The target is Peptidase M15A C-terminal domain-containing protein.

Target sequence: MQVTKHFKLSEFACKDGTQVPEKYQGNVAALCLALEHLRARLGSPVVIISGYRTKEYNRRVGGASKSKHLTASAADVRLSGKSPAEVSACLEELIAEGTIPQGGIGVYPSQNFTHYDVRLSKARWDG

Starting binder: SERLERLLAFSEELIAAARRAGLPDAAVFFVLLAAWDRVYLRGETDFIDEDEFVERMPGGSKRQKRRVYRAFESRYRRWLAAR

Here is the predicted structure of the unmutated complex.
Amino acid sequence: MQVTKHFKLSEFACKDGTQVPEKYQGNVAALCLALEHLRARLGSPVVIISGYRTKEYNRRVGGASKSKHLTASAADVRLSGKSPAEVSACLEELIAEGTIPQGGIGVYPSQNFTHYDVRLSKARWDG
Amino acid sequence: SERLERLLAFSEELIAAARRAGLPDAAVFFVLLAAWDRVYLRGETDFIDEDEFVERMPGGSKRQKRRVYRAFESRYRRWLAAR
């Protein structure tokens, strides 16, 4: 199912093959709306590295017990030709403008992705 | 999938209302997340608390936010009736 212009629901499926449960699909909608702004501002397609995580998968990859991936409220993303720091800076600009909601941002340079979530409160870290 | 399509249509209405009121798009996300959780997960029909909305919504004055709150509540009730 196409959620927004550039994002399908299946792109947020857990890497273990589990599709996003219906109860979390509204969180994916919020993510997709925010990520459309990121895509437009940076002019590059957004690759979803990780979206929804089942509890089992999250534990296997060493994710936090309260990870926003567990409710499909988070995405780890990569934009071609953009460093994780550039993606993070763009998310910060969009948040400061009020274009997208405040949330968690994590920068993972060695793994070449940026984490963004719609927790609605500020959280920042380096991976 | 029909529920998600209705949520996305609802989001378009809220974005238009926010922009007419001079508020940033992020004001809509708080309502969308709350609406999905309340209706589809918890079976609740009450709209978001006005003071909570004003406190958490980015941008604008408190007066602007209270004005738009009514518009959002009205659209929420129409969306709820259609679900």

All structures and binding outcomes here come from computation, and none has been measured.

## Mutant 1: position 24

What does P24→K do in the loop before the binder's second helix?

Prediction: The modelled interface deteriorates sharply, and the starting binder remains the working design. Proline rests against target G98, whereas the lysine mutant has no reliable binding arrangement. Losing proline's rigidity may matter in this sequence.

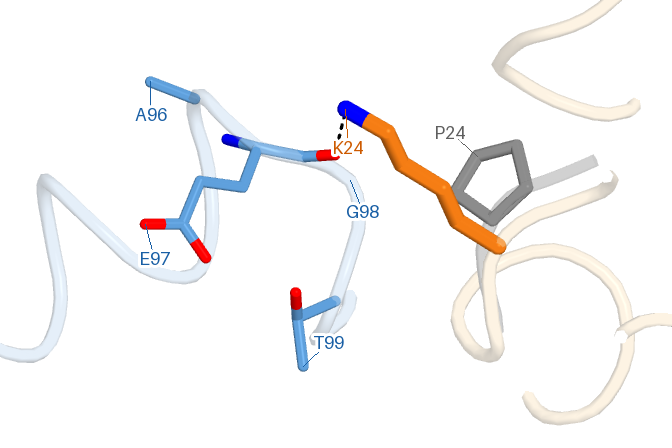
P24→K near target E97 and G98, with the old side chain gray, the new one orange and target residues blue. Throughout, dashed lines are the polar contacts of just the one model drawn; some don't hold up in repeat predictions, and the text doesn't count them.

## Mutant 2: positions 26 and 29

How does A26→R + F29→Y fare in the second helix?

Prediction: The modelled interface deteriorates greatly, so neither edit stays. Arginine keeps alanine's backbone hydrogen bond to target G98, trades contact with I100 for P101, and bonds to the backbone of I95. Tyrosine retains phenylalanine's contacts with target A30, L33, A34 and P101, adding I100 and hydrogen bonds to the L33 and A34 backbones. The new bonds may not repay the cost of burying polar groups in a greasy patch.

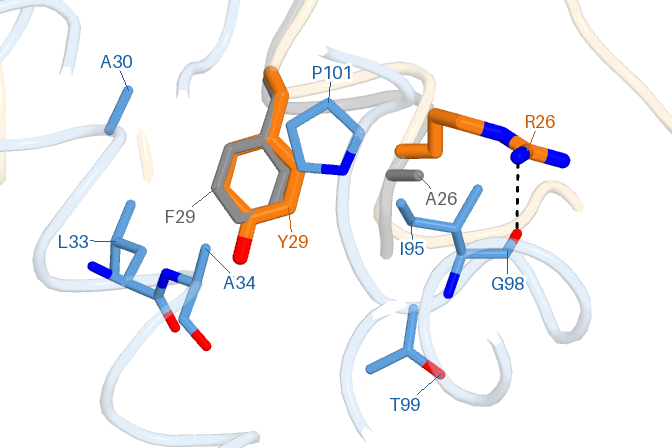
A26→R + F29→Y beside target L33, A34, I95, G98 and P101.

## Mutant 3: positions 26 and 30

What comes of A26→I + F30→V, also in the second helix?

Prediction: A large deterioration in the modelled interface rules out the pair. Isoleucine preserves the backbone bond to target G98, but its packing shifts from G98 and I100 to I100 and P101. The shorter valine loses phenylalanine's contact with target L120. Either change could be responsible.

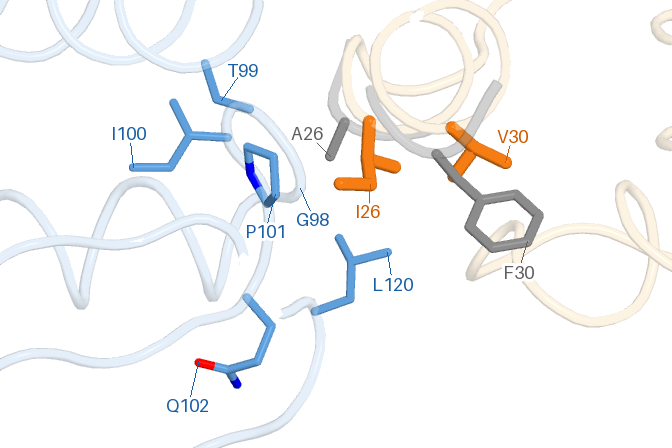
A26→I + F30→V with target G98, I100, P101 and L120.

## Mutant 4: positions 24 and 25

What happens with P24→K + D25→L, where the loop enters the second helix?

Prediction: The modelled interface improves, and both edits join the working design. Lysine keeps proline's contact with target G98 and adds a hydrogen bond to the E97 backbone. Aspartate only grazed target H37, G98 and T99, while leucine lies against T99 and makes a backbone hydrogen bond with G98. Since P24→K alone did badly, D25→L makes the difference in this setting, perhaps because a nonpolar side chain settles here more easily than a charged one.

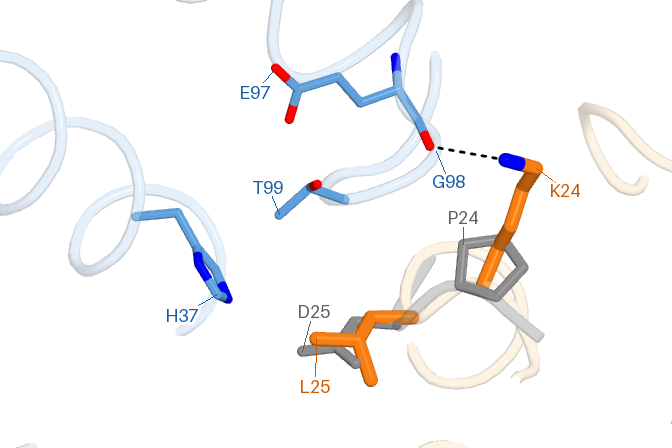
P24→K + D25→L beside target H37, E97, G98 and T99.

## Mutant 5: positions 29 and 32

Where does F29→Y + L32→I in the second helix lead?

Prediction: The modelled interface deteriorates, and the working design stands. Tyrosine holds on to target L33 and P101 and gains I100, but loses A30 and A34. Binder residue 32 only brushes target L33 before and after, while binder W36 picks up target E22. The displaced ring contacts suggest a poorer fit, though the isoleucine may contribute.

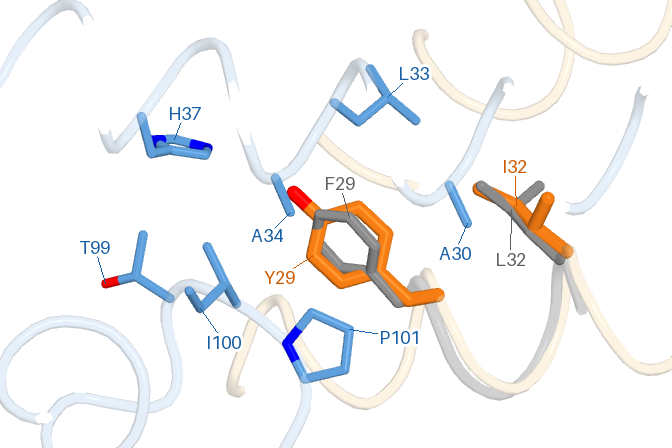
F29→Y + L32→I near target A30, L33, A34, I100 and P101.

## Mutant 6: position 4

What is the effect of L4→Y in the binder's first helix?

Prediction: The edit is dropped because the modelled interface deteriorates severely. Leucine nestles against target M1 and Q25, but with tyrosine the binder cannot be placed with confidence. A broad, rigid ring may be too much for this spot.

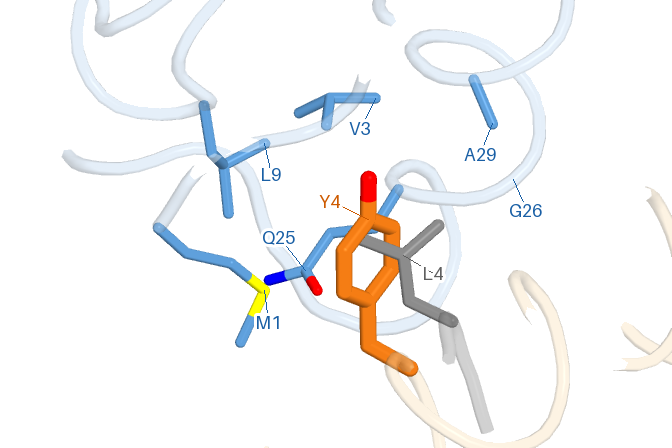
L4→Y with target M1, V3, Q25 and A29.

## Mutant 7: position 29

How does the second helix respond to F29→L?

Prediction: The modelled interface deteriorates steeply, so phenylalanine stays. Its ring spans target A30, L33, A34 and P101, and the leucine mutant yields no trustworthy complex. Both residues are hydrophobic, so this lone edit suggests that the ring's size and flat shape matter too.

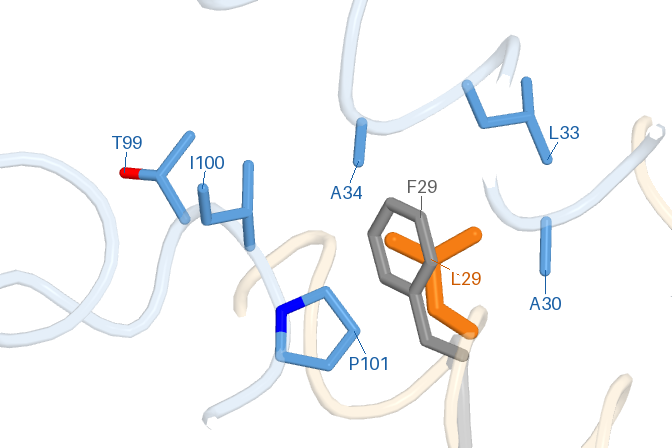
F29→L among target A30, L33, A34 and P101.

## Mutant 8: positions 26 and 29

What about A26→M + F29→I in the same helix?

Prediction: Both edits are discarded after the modelled interface deteriorates heavily. Alanine's close approach to target G98 and phenylalanine's hydrophobic contacts give way to an uncertain arrangement. Losing the ring could be enough, as with F29→L, so methionine's part is unknown.

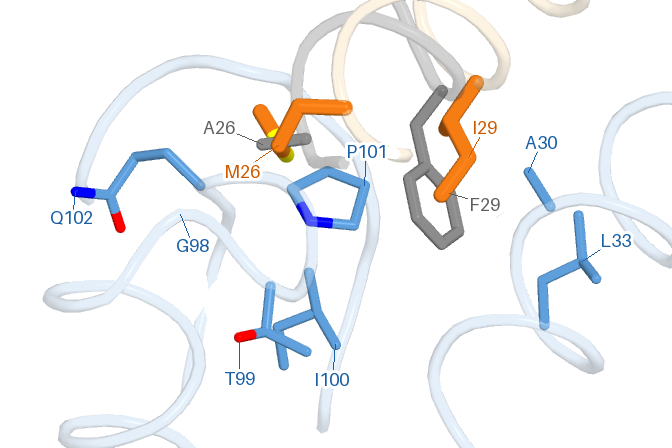
A26→M + F29→I near target A30, L33, G98 and P101.

## Mutant 9: positions 41 and 45

What follows from L41→V + T45→S, in the second helix and the loop after it?

Prediction: The modelled interface improves, and the working design takes both edits. Valine touches target K23 just as leucine did, and neither threonine nor serine has a lasting target contact. Each edit trims away one carbon, but the contacts do not explain the gain or show which edit supplies it.

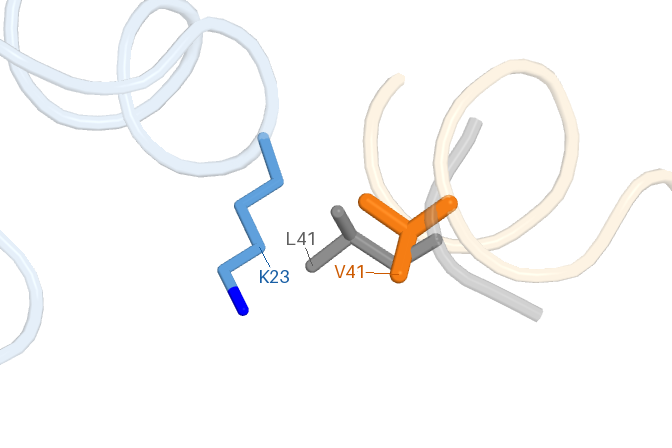
L41→V beside target K23.

## Mutant 10: position 4

How does L4→E play out in the first helix?

Prediction: The modelled interface deteriorates dramatically, and leucine is retained. Its packing against target M1 and Q25 is replaced by no dependable binding geometry. Glutamate probably suffers from bringing a charge, which needs water or a partner, into a spot suited to hydrocarbon.

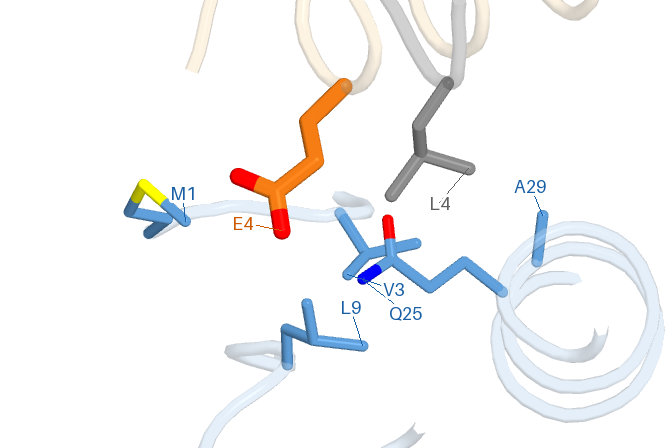
L4→E with target M1, V3 and Q25.

## Mutant 11: position 5

What does the charge reversal E5→K do in the first helix?

Prediction: The modelled interface improves, so K5 enters the working design. Glutamate and lysine both lean on target M1, and no new salt bridge appears. Lysine's longer hydrocarbon stem or positive charge might suit the surroundings, but the contacts leave the reason open.

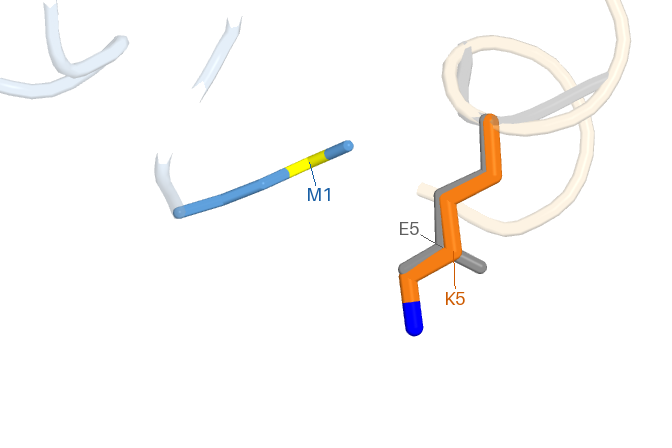
E5→K next to target M1.

## Mutant 12: positions 4 and 29

What results from L4→F + F29→Y, with an edit in each helix?

Prediction: The modelled interface deteriorates by a wide margin, and neither edit is kept. F4 adds target V3 and A29 to leucine's M1 and Q25. Y29 keeps the old ring's partners, adds target I100 and hydrogen-bonds to the T99 backbone. Binder W36 also gains packing and a hydrogen bond with target E22. More contacts need not mean a better fit: the larger side chains may be awkward to accommodate.

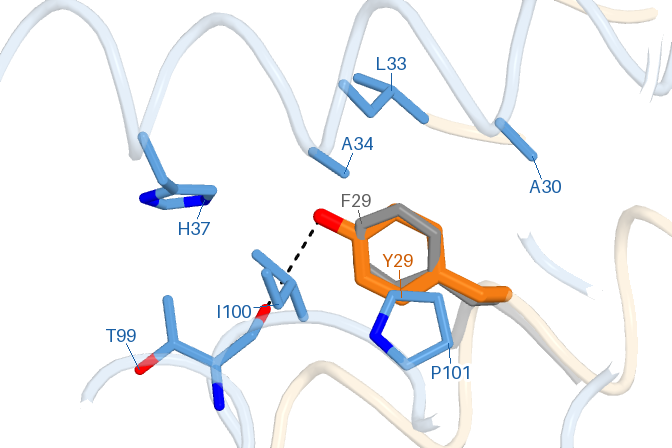
F29→Y among target A30, L33, A34, T99, I100 and P101.

## Mutant 13: positions 26 and 29

How does A26→L + F29→A turn out in the second helix?

Prediction: The working design is unchanged, as the modelled interface deteriorates drastically. The original residues engage target G98 and the patch around L33 and P101, while the mutant has no convincing placement. Alanine probably leaves that patch uncovered, and leucine may crowd G98.

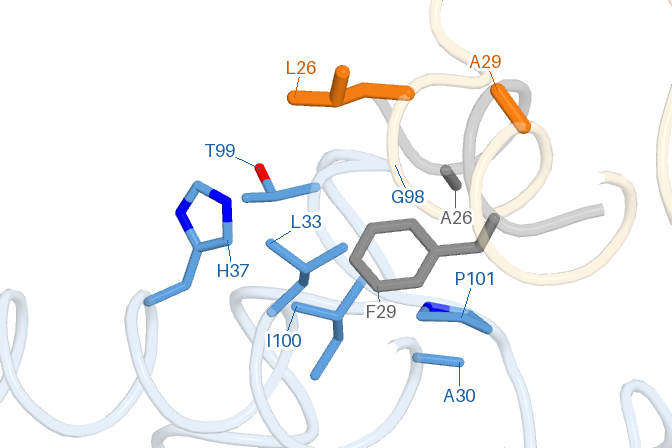
A26→L + F29→A near target A30, L33, G98 and P101.

## Mutant 14: position 25

What does L25→F bring to the start of the second helix?

Prediction: It makes the modelled interface deteriorate substantially, so leucine remains. Phenylalanine preserves the contact with target T99 and the backbone bond to G98, and also reaches H37. Farther along, however, binder L33 loses target V118. The ring may nudge the helix out of position, which suggests that this site limits bulk as well as disfavoring aspartate.

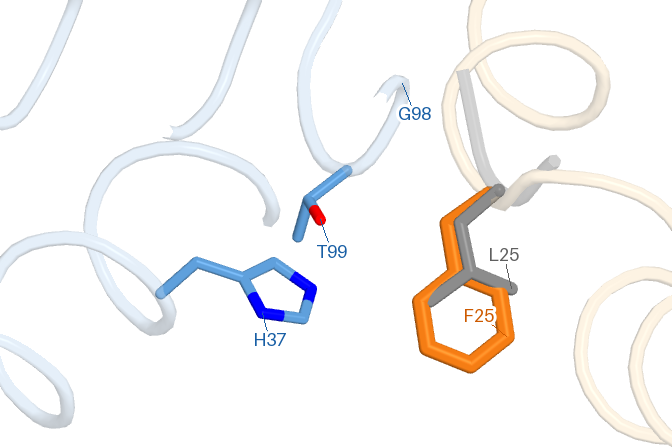
L25→F with target H37, G98 and T99.

## Mutant 15: positions 1 and 5

What happens with S1→M + K5→Y at the binder's N-terminal end?

Prediction: The modelled interface deteriorates, and the pair is set aside. Methionine, like serine, only skims target M1, E22 and Q25. Tyrosine meets target M1 as lysine did. Giving up the positive charge could matter, but these unchanged contacts identify no cause.

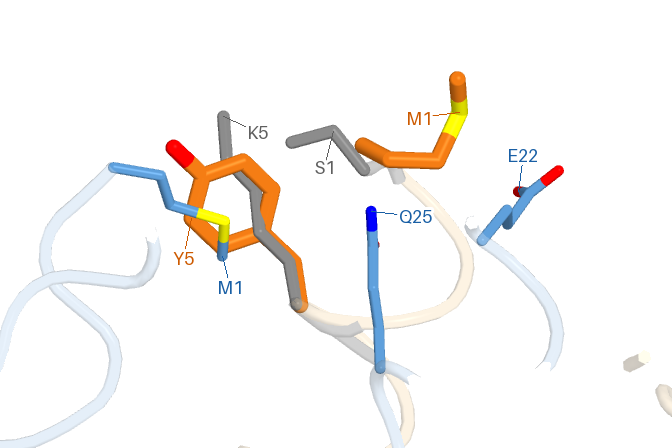
S1→M + K5→Y near target M1, E22 and Q25.

## Mutant 16: positions 1 and 8

What comes of S1→L + L8→V, at the N-terminus and in the first helix?

Prediction: Here the modelled interface deteriorates, leaving the working design as it was. L1 settles against target M1, which serine only grazed, but V8 merely brushes target V3 and A29 where leucine packed against V3. Binder R3 gains a salt bridge to target E22, W36 also meets E22, and L4 reaches target L9, while binder L33 loses target V118. The weakened hydrophobic contacts may outweigh these additions, though neither edit is tested alone.

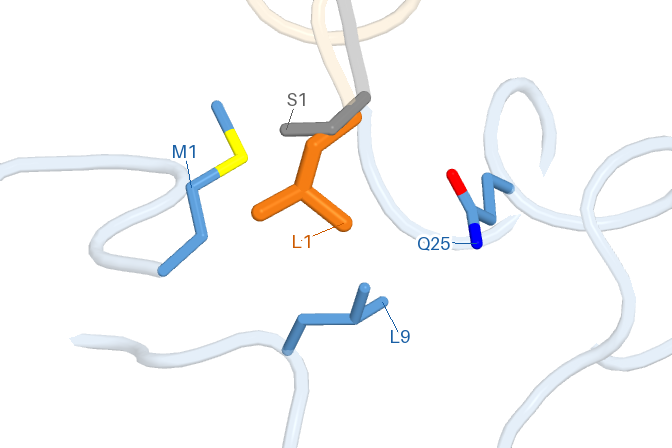
S1→L beside target M1, L9 and Q25.

## What the target wants

The best design is mutant 11, which carries E5→K + P24→K + D25→L + L41→V + T45→S. Its modelled interface is confidently placed and greatly improved over the start.

Final binder: SERLKRLLAFSEELIAAARRAGLKLAAVFFVLLAAWDRVYVRGESDFIDEDEFVERMPGGSKRQKRRVYRAFESRYRRWLAAR

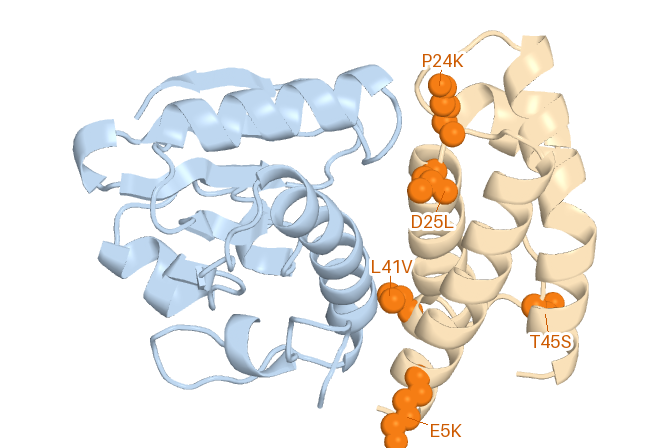
The final complex, with the target pale blue, the binder pale orange and side chains that differ from the start as orange spheres.

The predictions favor a largely hydrophobic second helix, with phenylalanine at binder position 29 covering target A30, L33, A34 and P101. Leucine there is strongly disfavored, and tyrosine, isoleucine and alanine all lose in the pairs tried. Binder F30 covers target L120, and binder L33 meets target N27, A30, V118 and L120. Binder W36 lies along target K23, Q25 and G26 and hydrogen-bonds to the K23 backbone, with binder V41 also touching K23. Binder L33 and W36 are never edited, so their alternatives are unknown.

At the target's G98 loop, the predictions favor binder K24 together with L25, followed by a small A26. The latter two make backbone hydrogen bonds to G98. Avoid K24 alongside D25, and phenylalanine at 25. Larger residues at 26 always lose, although only in paired edits.

In the first helix, the predictions favor binder L4 against target M1 and Q25, K5 against M1, and L8 against V3. Avoid a ring or a negative charge at 4, and be wary of shortening the side chains at 8 and 30. Throughout, well-fitting side chains fare better in the model than bulkier ones that simply touch more of the target.